# Minibinder variants against an FMN-binding protein

The target was an FMN-binding protein from Pseudomonadota.

Target sequence: MRLGRFVLAAILSMAAFLAHGEDYLDRESFLALAFGDEQPAMQTLWLTKESRSAAQEAVGLQPRGLRMRYWQVGTRTAWILEDIGKEKPITLGVVVCGDQIERVEVLAFRESRGWEIRYPFFTSQFSGLHLADDGYLSEPIDGITGATLSVRAVERVARLALWLDHRVQG

Starting binder sequence: NSDEKINFDDLSDEDQIRALSKLEPILDDLEDPPEKTIETFLKIIKKYKDLIESIAEEFNLDYGNIVEYLAEFYAYIASQ

Modelled complex:
């Protein structure tokens, strides 16, 4: 008995889908979501001892490296940031405009648990939030059972993106 | 200490930014190395020796401290 072409195509499609499970969205696609047909300007934020220390104190997460690239049209900025969930980095895209989060996207996830942070029921909670005076988000985030560390990583990254945006808007 | 060079982190925030912007071609090569090896790091440092010396002189920095700062950055990049 031979497999039908539809069954074989479905099996190959499922295998291809599983092969892409760790990287959800590339930079170009994220920037398209952030800016649509607009052409963002790539910017450089130089990271100093002072800026790293200030970020750590304000939001509990410091940017890594010596410089950070971000993208901007008007007051809208887009950030690609990482933090450790349980053991491995989670790569996130955050769009900030008007001192508020517009969008959070999970670009890459590298752990066996906590992948649910990518779905809109979780990520949509960040839309419209800003940093309060104490450095926390303006509203609480409902967590996900079994994904506490990943939820906390997304919260730290969201706070960092808002802090970074405030720093570059001058 | 007037007789000793200073370290990169001892610069004012403004001077750190100025020095980093001058290091940009080195940072570009370190962020996109052909191989993530110590040999590649040393080749890049050798390629930019005169630039690093110029920056060390301008900012009264120890040359070795700048190289160590760049090495720590490269180790971070290589760990990604």
């Amino acid at each position: 008995m031979r497999l039908g072409r539809f069954v074989l195509a479905a099996i190959l499609s499922m295998a291809a889908f599983l092969a892409h499970g760790e990287d959800y969205l590339d930079r170009e696609s994220f920037l398209a979501l952030a800016f649509g047909d607009e052409q963002p300007a790539m910017q450089t934020l130089w990271l100093t001892k002072e800026s790293r220390s200030a970020a750590q104190e304000a939001v509990g997460l410091q940017p890594r490296g010596l410089r950070m690239r971000y993208w901007q049209v008007g007051t809208r900025t887009a950030w690609i940031l990482e933090d450790i969930g349980k053991e491995k980095p989670i790569t996130l895209g955050v769009v900030v405009c008007g001192d508020q989060i517009e969008r959070v996207e999970v670009l890459a996830f590298r752990e066996s648990r906590g992948w649910e942070i990518r779905y809109p029921f979780f990520t949509s909670q960040f839309s419209g939030l800003h940093l309060a005076d104490d450095g926390y988000l303006s509203e609480p985030i409902d967590g996900i059972t079994g994904a506490t560390l990943s939820v906390r990583a997304v919260e730290r990254v969201a706070r960092l993106a808002l802090w970074l945006d405030h720093r570059v808007q001058g | 200490n007037s007789d000793e060079k200073i370290n990169f982190d001892d610069l004012s925030d403004e001077d750190q930014i100025r020095a980093l912007s001058k290091l940009e071609p080195i940072l570009d090569d370190l962020e996109d190395p052909p191989e993530k090896t110590i040999e590649t790091f040393l080749k890049i440092i050798k390629k930019y020796k005169d630039l690093i010396e110029s920056i060390a002189e301008e900012f009264n920095l120890d040359y070795g401290n700048i190289v160590e700062y760049l090495a720590e950055f490269y180790a971070y990049i290589a760990s990604q």

All structures and outcomes were computed rather than measured, with each effect drawn from a comparison of predicted interfaces.

## Binder helix 3 and the target loop at R64 and G65

In round 1, incorporating Y76D was predicted to leave affinity about the same. Binder Y76, in helix 3, had rested against target loop residues R64 and G65, which the shorter aspartate only grazed. Elsewhere, binder E24 gained a salt bridge with target R69, which may have offset the lost packing. The starting design remained the running best.

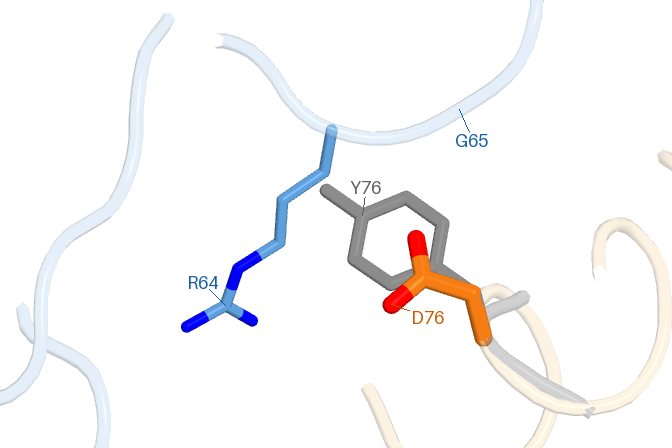
Y76D beside target R64 and G65, with the old binder laid onto the new pose, the old side chain gray, the new one orange and target residues blue. Here and below, any dashes link polar atoms that lie close in one sampled model; only those that persist from model to model count as bonds in the text.

In round 2, the Y76W variant performed on par with the running best against the modelled target. Tryptophan covered target R64 and G65 as tyrosine had. With a larger ring and a small acid both tolerated, this position seemed undemanding. Y76 was kept.

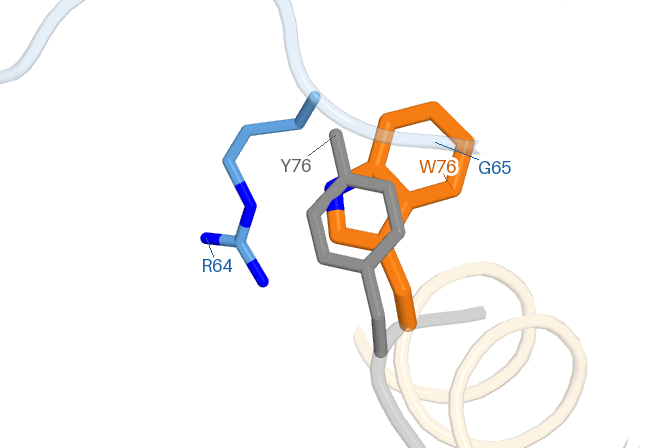
Y76W with target R64 and G65.

## The target surface from T48 to E50

The D13K variant of round 3 looked, in prediction, like a worse binder than the running best. Binder D13, in helix 1, had packed against target T48 and hydrogen-bonded to it, despite the nearby negative charge of target E50. Lysine lay against E50 and formed a salt bridge with it, but lost T48 and approached the positive target R167. Binder I38 also picked up a contact with target L8. The gains apparently did not repay the lost hydrogen bond and new repulsion, and D13 stayed.

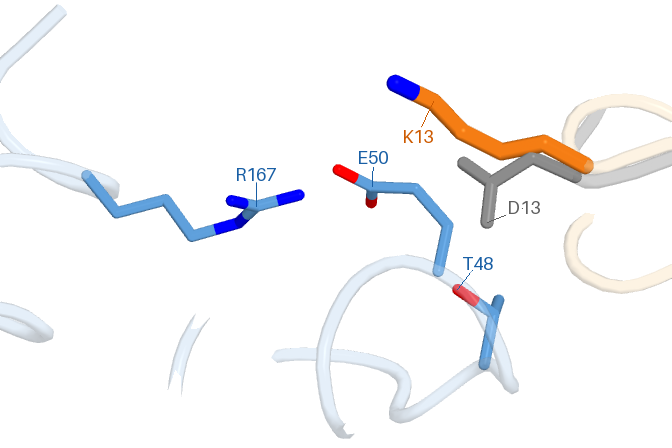
D13K with target T48, E50 and R167, the old binder laid onto the new pose.

In round 4's D9N variant, the computed interaction with the target was preserved. Binder D9, in a loop, had leaned on target K49, and the similarly sized but neutral asparagine did the same. A negative charge therefore seemed unnecessary here. The substitution was not carried forward.

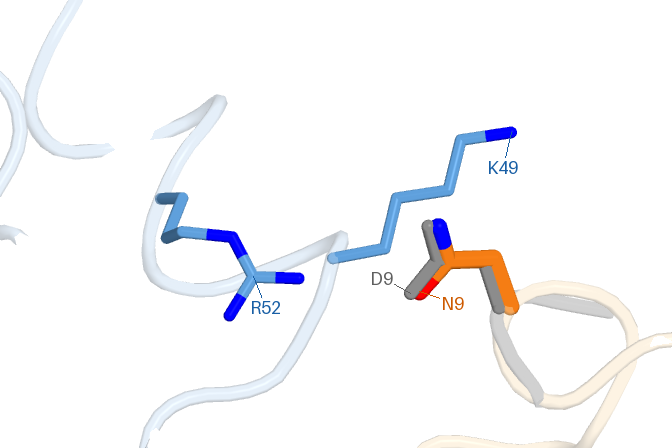
D9N with target K49 and R52, the old binder laid onto the new pose.

Incorporating D9E in round 5 was not expected to alter affinity appreciably. Glutamate retained the charge on a longer side chain but only brushed target K49, suggesting that close packing at this loop position contributed little. D9 again stayed.

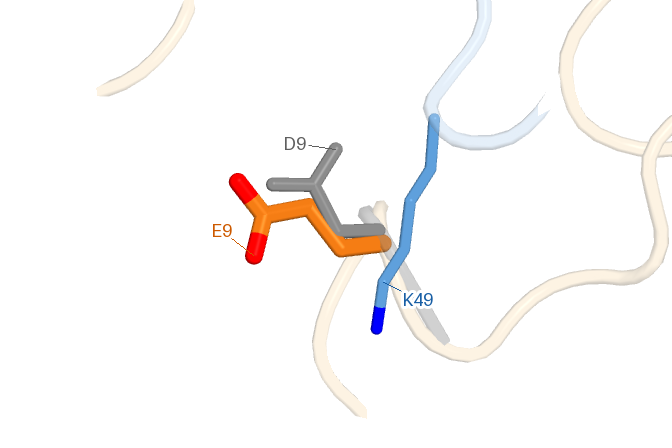
D9E with target K49, the old binder laid onto the new pose.

## Around target W46 and K49

Against the target, round 6's L27A variant was predicted to perform about as well as the running best. Binder L27, in helix 1, had packed against target strand residues W46 and R67, whereas alanine scarcely reached target L66 and R67. The binder shifted: its I17 lost target W46, and its D13 traded both the hydrogen bond and packing with target T48 for contact with E50. The contacts did not explain why these losses cost so little. L27 was retained.

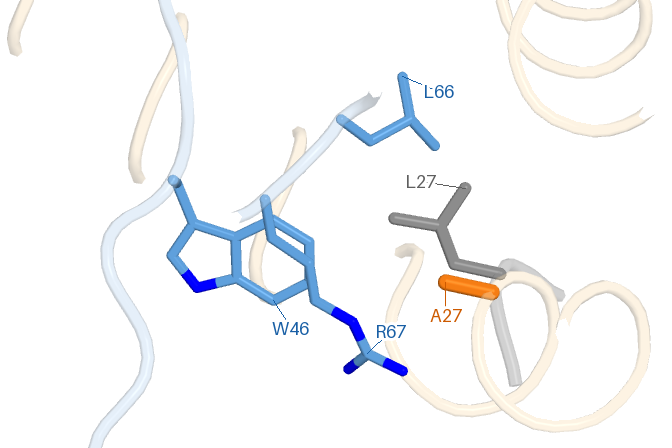
L27A with target W46, L66 and R67.

The L20I variant of round 7 looked like a worse binder than the running best when modelled. Binder L20, in helix 1, had nestled against the hydrophobic target residues W46 and L66. The variant could not be placed reliably on the target, so its contacts were unknown. Isoleucine is similarly greasy but branches nearer the backbone, which may have suited this surface or the helix less well. L20 stayed.

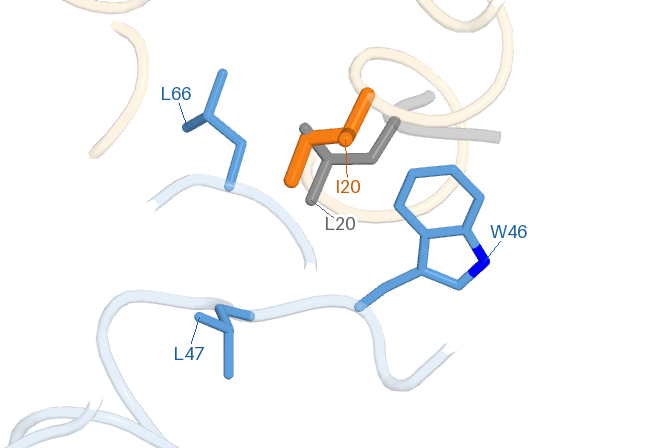
L20I with target W46, L47 and L66.

In round 8's D9K variant, the predicted interaction with the target was greatly weakened. No dependable pose emerged from which to read new contacts. Since aspartate, asparagine and glutamate had all been tolerated in this binder loop, the likeliest cause was a positive charge placed near target K49 and R52. The substitution was dropped.

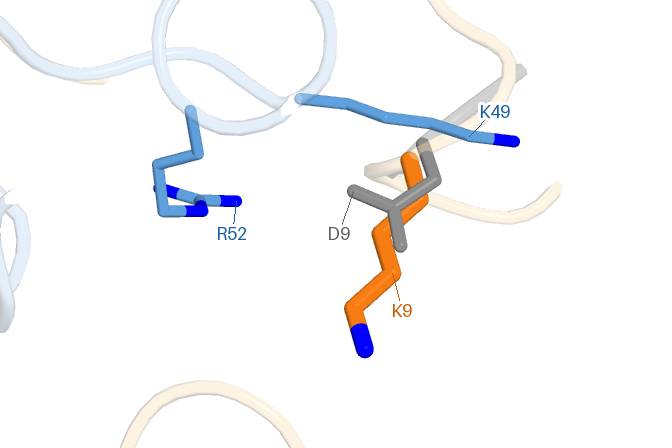
D9K with target K49 and R52, the variant laid onto the earlier design's pose.

In round 9, incorporating S21K was predicted to boost affinity. Binder position 21, in helix 1, lay against target W46 both before and after, although the pose moved. Lysine's long hydrocarbon stem may have covered the indole ring better than the small, polar serine could. The S21K variant became the running best.

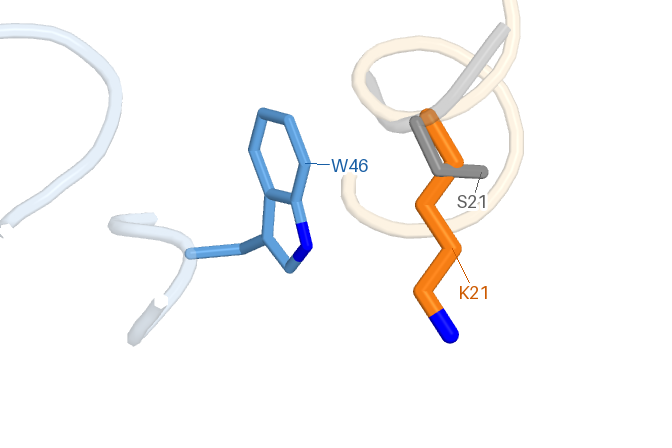
S21K with target W46.

## Binder helices 1 and 3

In round 10, the Y74F variant performed better against the modelled target than the running best. Neither residue at this helix 3 position made a lasting target contact, so the contacts offered no explanation. Removing the hydroxyl might have improved the binder's own packing, but that was conjecture. Y74F was carried forward alongside S21K.

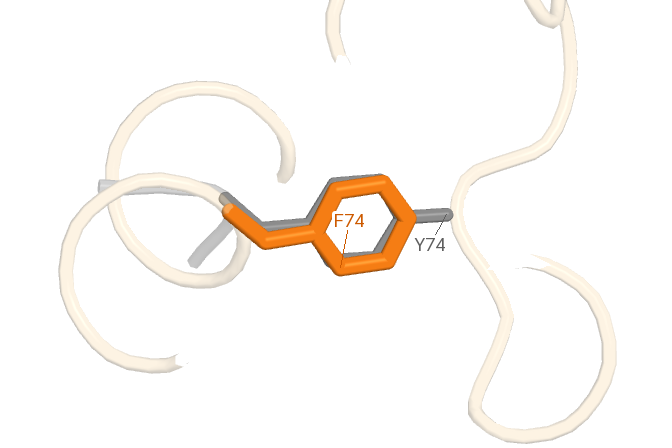
Y74F, with no target residue close enough to be drawn.

Round 11's Q16Y variant looked, by computation, like a far worse binder than the running best. Binder Q16, in helix 1, had sat against target T48 and hydrogen-bonded to the backbone of target K49. Tyrosine kept the packing but not the bond, and binder Y69 also lost its hydrogen bond to target R52. The rigid ring probably could not put a donor where the glutamine amide had been. Q16 was kept.

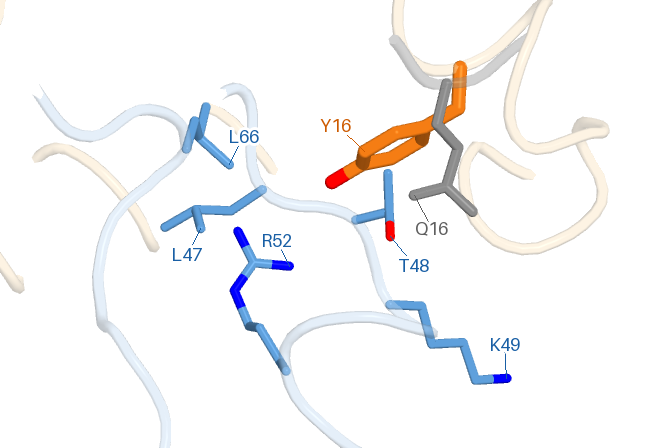
Q16Y with target L47, T48, K49, R52 and L66.

In the Q16N variant of round 12, the modelled interaction with the target was severely weakened. Asparagine still met target T48, but the bond to the K49 backbone was absent and the pose shifted. Its amide, one carbon closer to the helix, presumably fell short. Both replacements had kept the packing and lost this bond, pointing to a need for glutamine's particular reach. Q16 stayed.

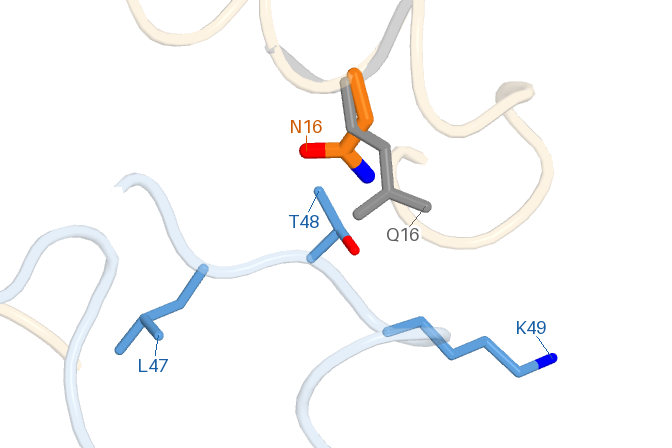
Q16N with target L47, T48 and K49, the old binder laid onto the new pose.

Incorporating Y69V in round 13 raised the predicted affinity. Binder Y69, in helix 3, had hydrogen-bonded to target R52 and packed against target L66, and valine kept only the L66 contact. The bond was apparently dispensable, and the bulky ring may have hindered a close fit. Y69V joined S21K and Y74F in the running best.

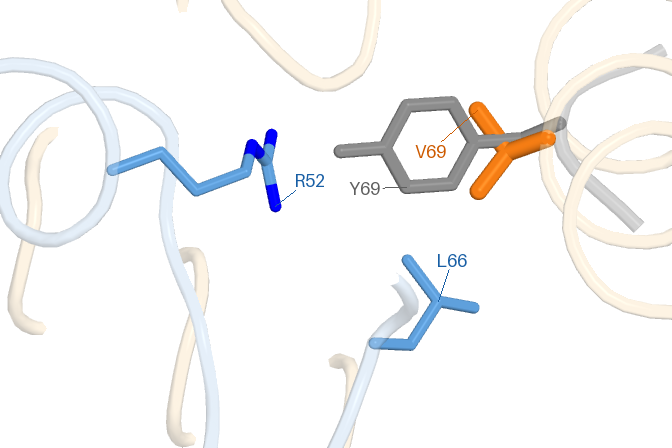
Y69V with target R52 and L66.

Against the target, round 14's D28W variant was predicted to perform worse than the running best. Binder D28, in helix 1, had formed salt bridges with target strand residues R67 and R69. Tryptophan gave up both and simply lay against R69. The pose changed, and binder Q80 gained a hydrogen bond to target E82. These contacts seemed a poor exchange for an acid between two arginines, and D28 was retained.

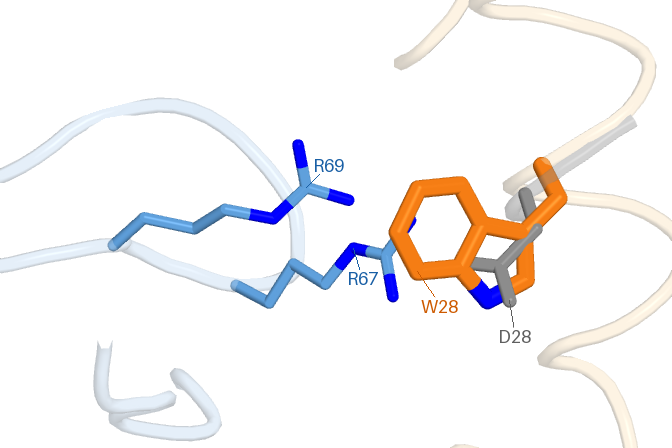
D28W with target R67 and R69.

The V69A variant of round 15 looked, in prediction, like neither a better nor a worse binder than the running best. Alanine made only glancing contact with target L66, where valine had packed, while binder D9 gained a salt bridge with target R52. That bridge may have compensated, or shedding the tyrosine may have mattered more than valine's packing. V69 was kept.

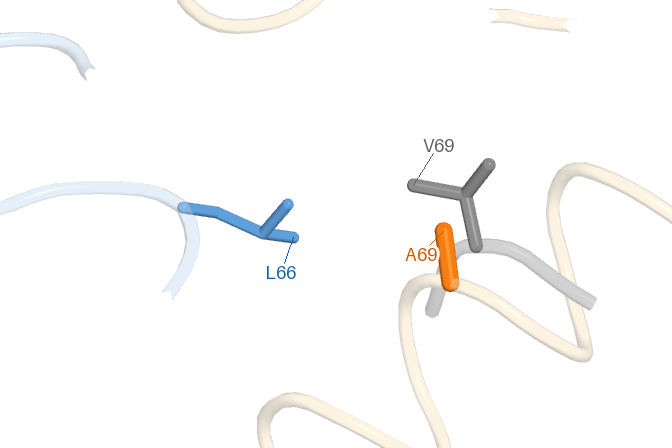
V69A with target L66.

## The whole interface

The best design overall carried S21K, Y69V and Y74F. It ranked far above the start, and its interface was predicted with confidence.

Final binder sequence: NSDEKINFDDLSDEDQIRALKKLEPILDDLEDPPEKTIETFLKIIKKYKDLIESIAEEFNLDYGNIVEVLAEFFAYIASQ

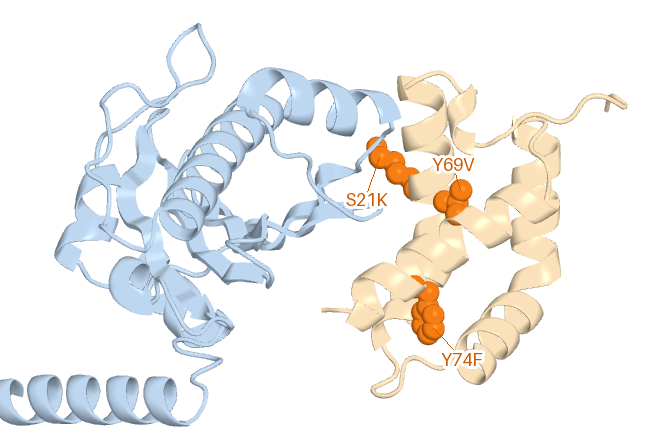
The whole final complex, with the target pale blue, the binder pale orange and the side chains that differ from the start as orange spheres.

The predictions favored a binder whose helix 1 surrounded target W46, using I17, L20, K21, E24 and L27. Leucine was preferred to isoleucine at 20 and lysine to serine at 21, while 27 tolerated alanine. Beside this patch, they favored two hydrogen bonds: binder Q16 to the backbone of target K49, and binder D13 to target T48. The binder acids E24, D28 and E31 paired with target R67, and D28, the only one of them varied, also reached target R69.

On binder helix 3, V69, F73 and Y76 covered the target loop from R64 to L66. The predictions favored a small nonpolar side chain at 69 and phenylalanine over tyrosine at the noncontacting position 74, and were indifferent among the residues tried at 76.

The changes to avoid, by prediction, were above all lysine at binder position 9, where acids or asparagine served, and replacements of Q16 that lost its backbone hydrogen bond. Lysine at 13, isoleucine at 20 and tryptophan at 28 were also disfavored.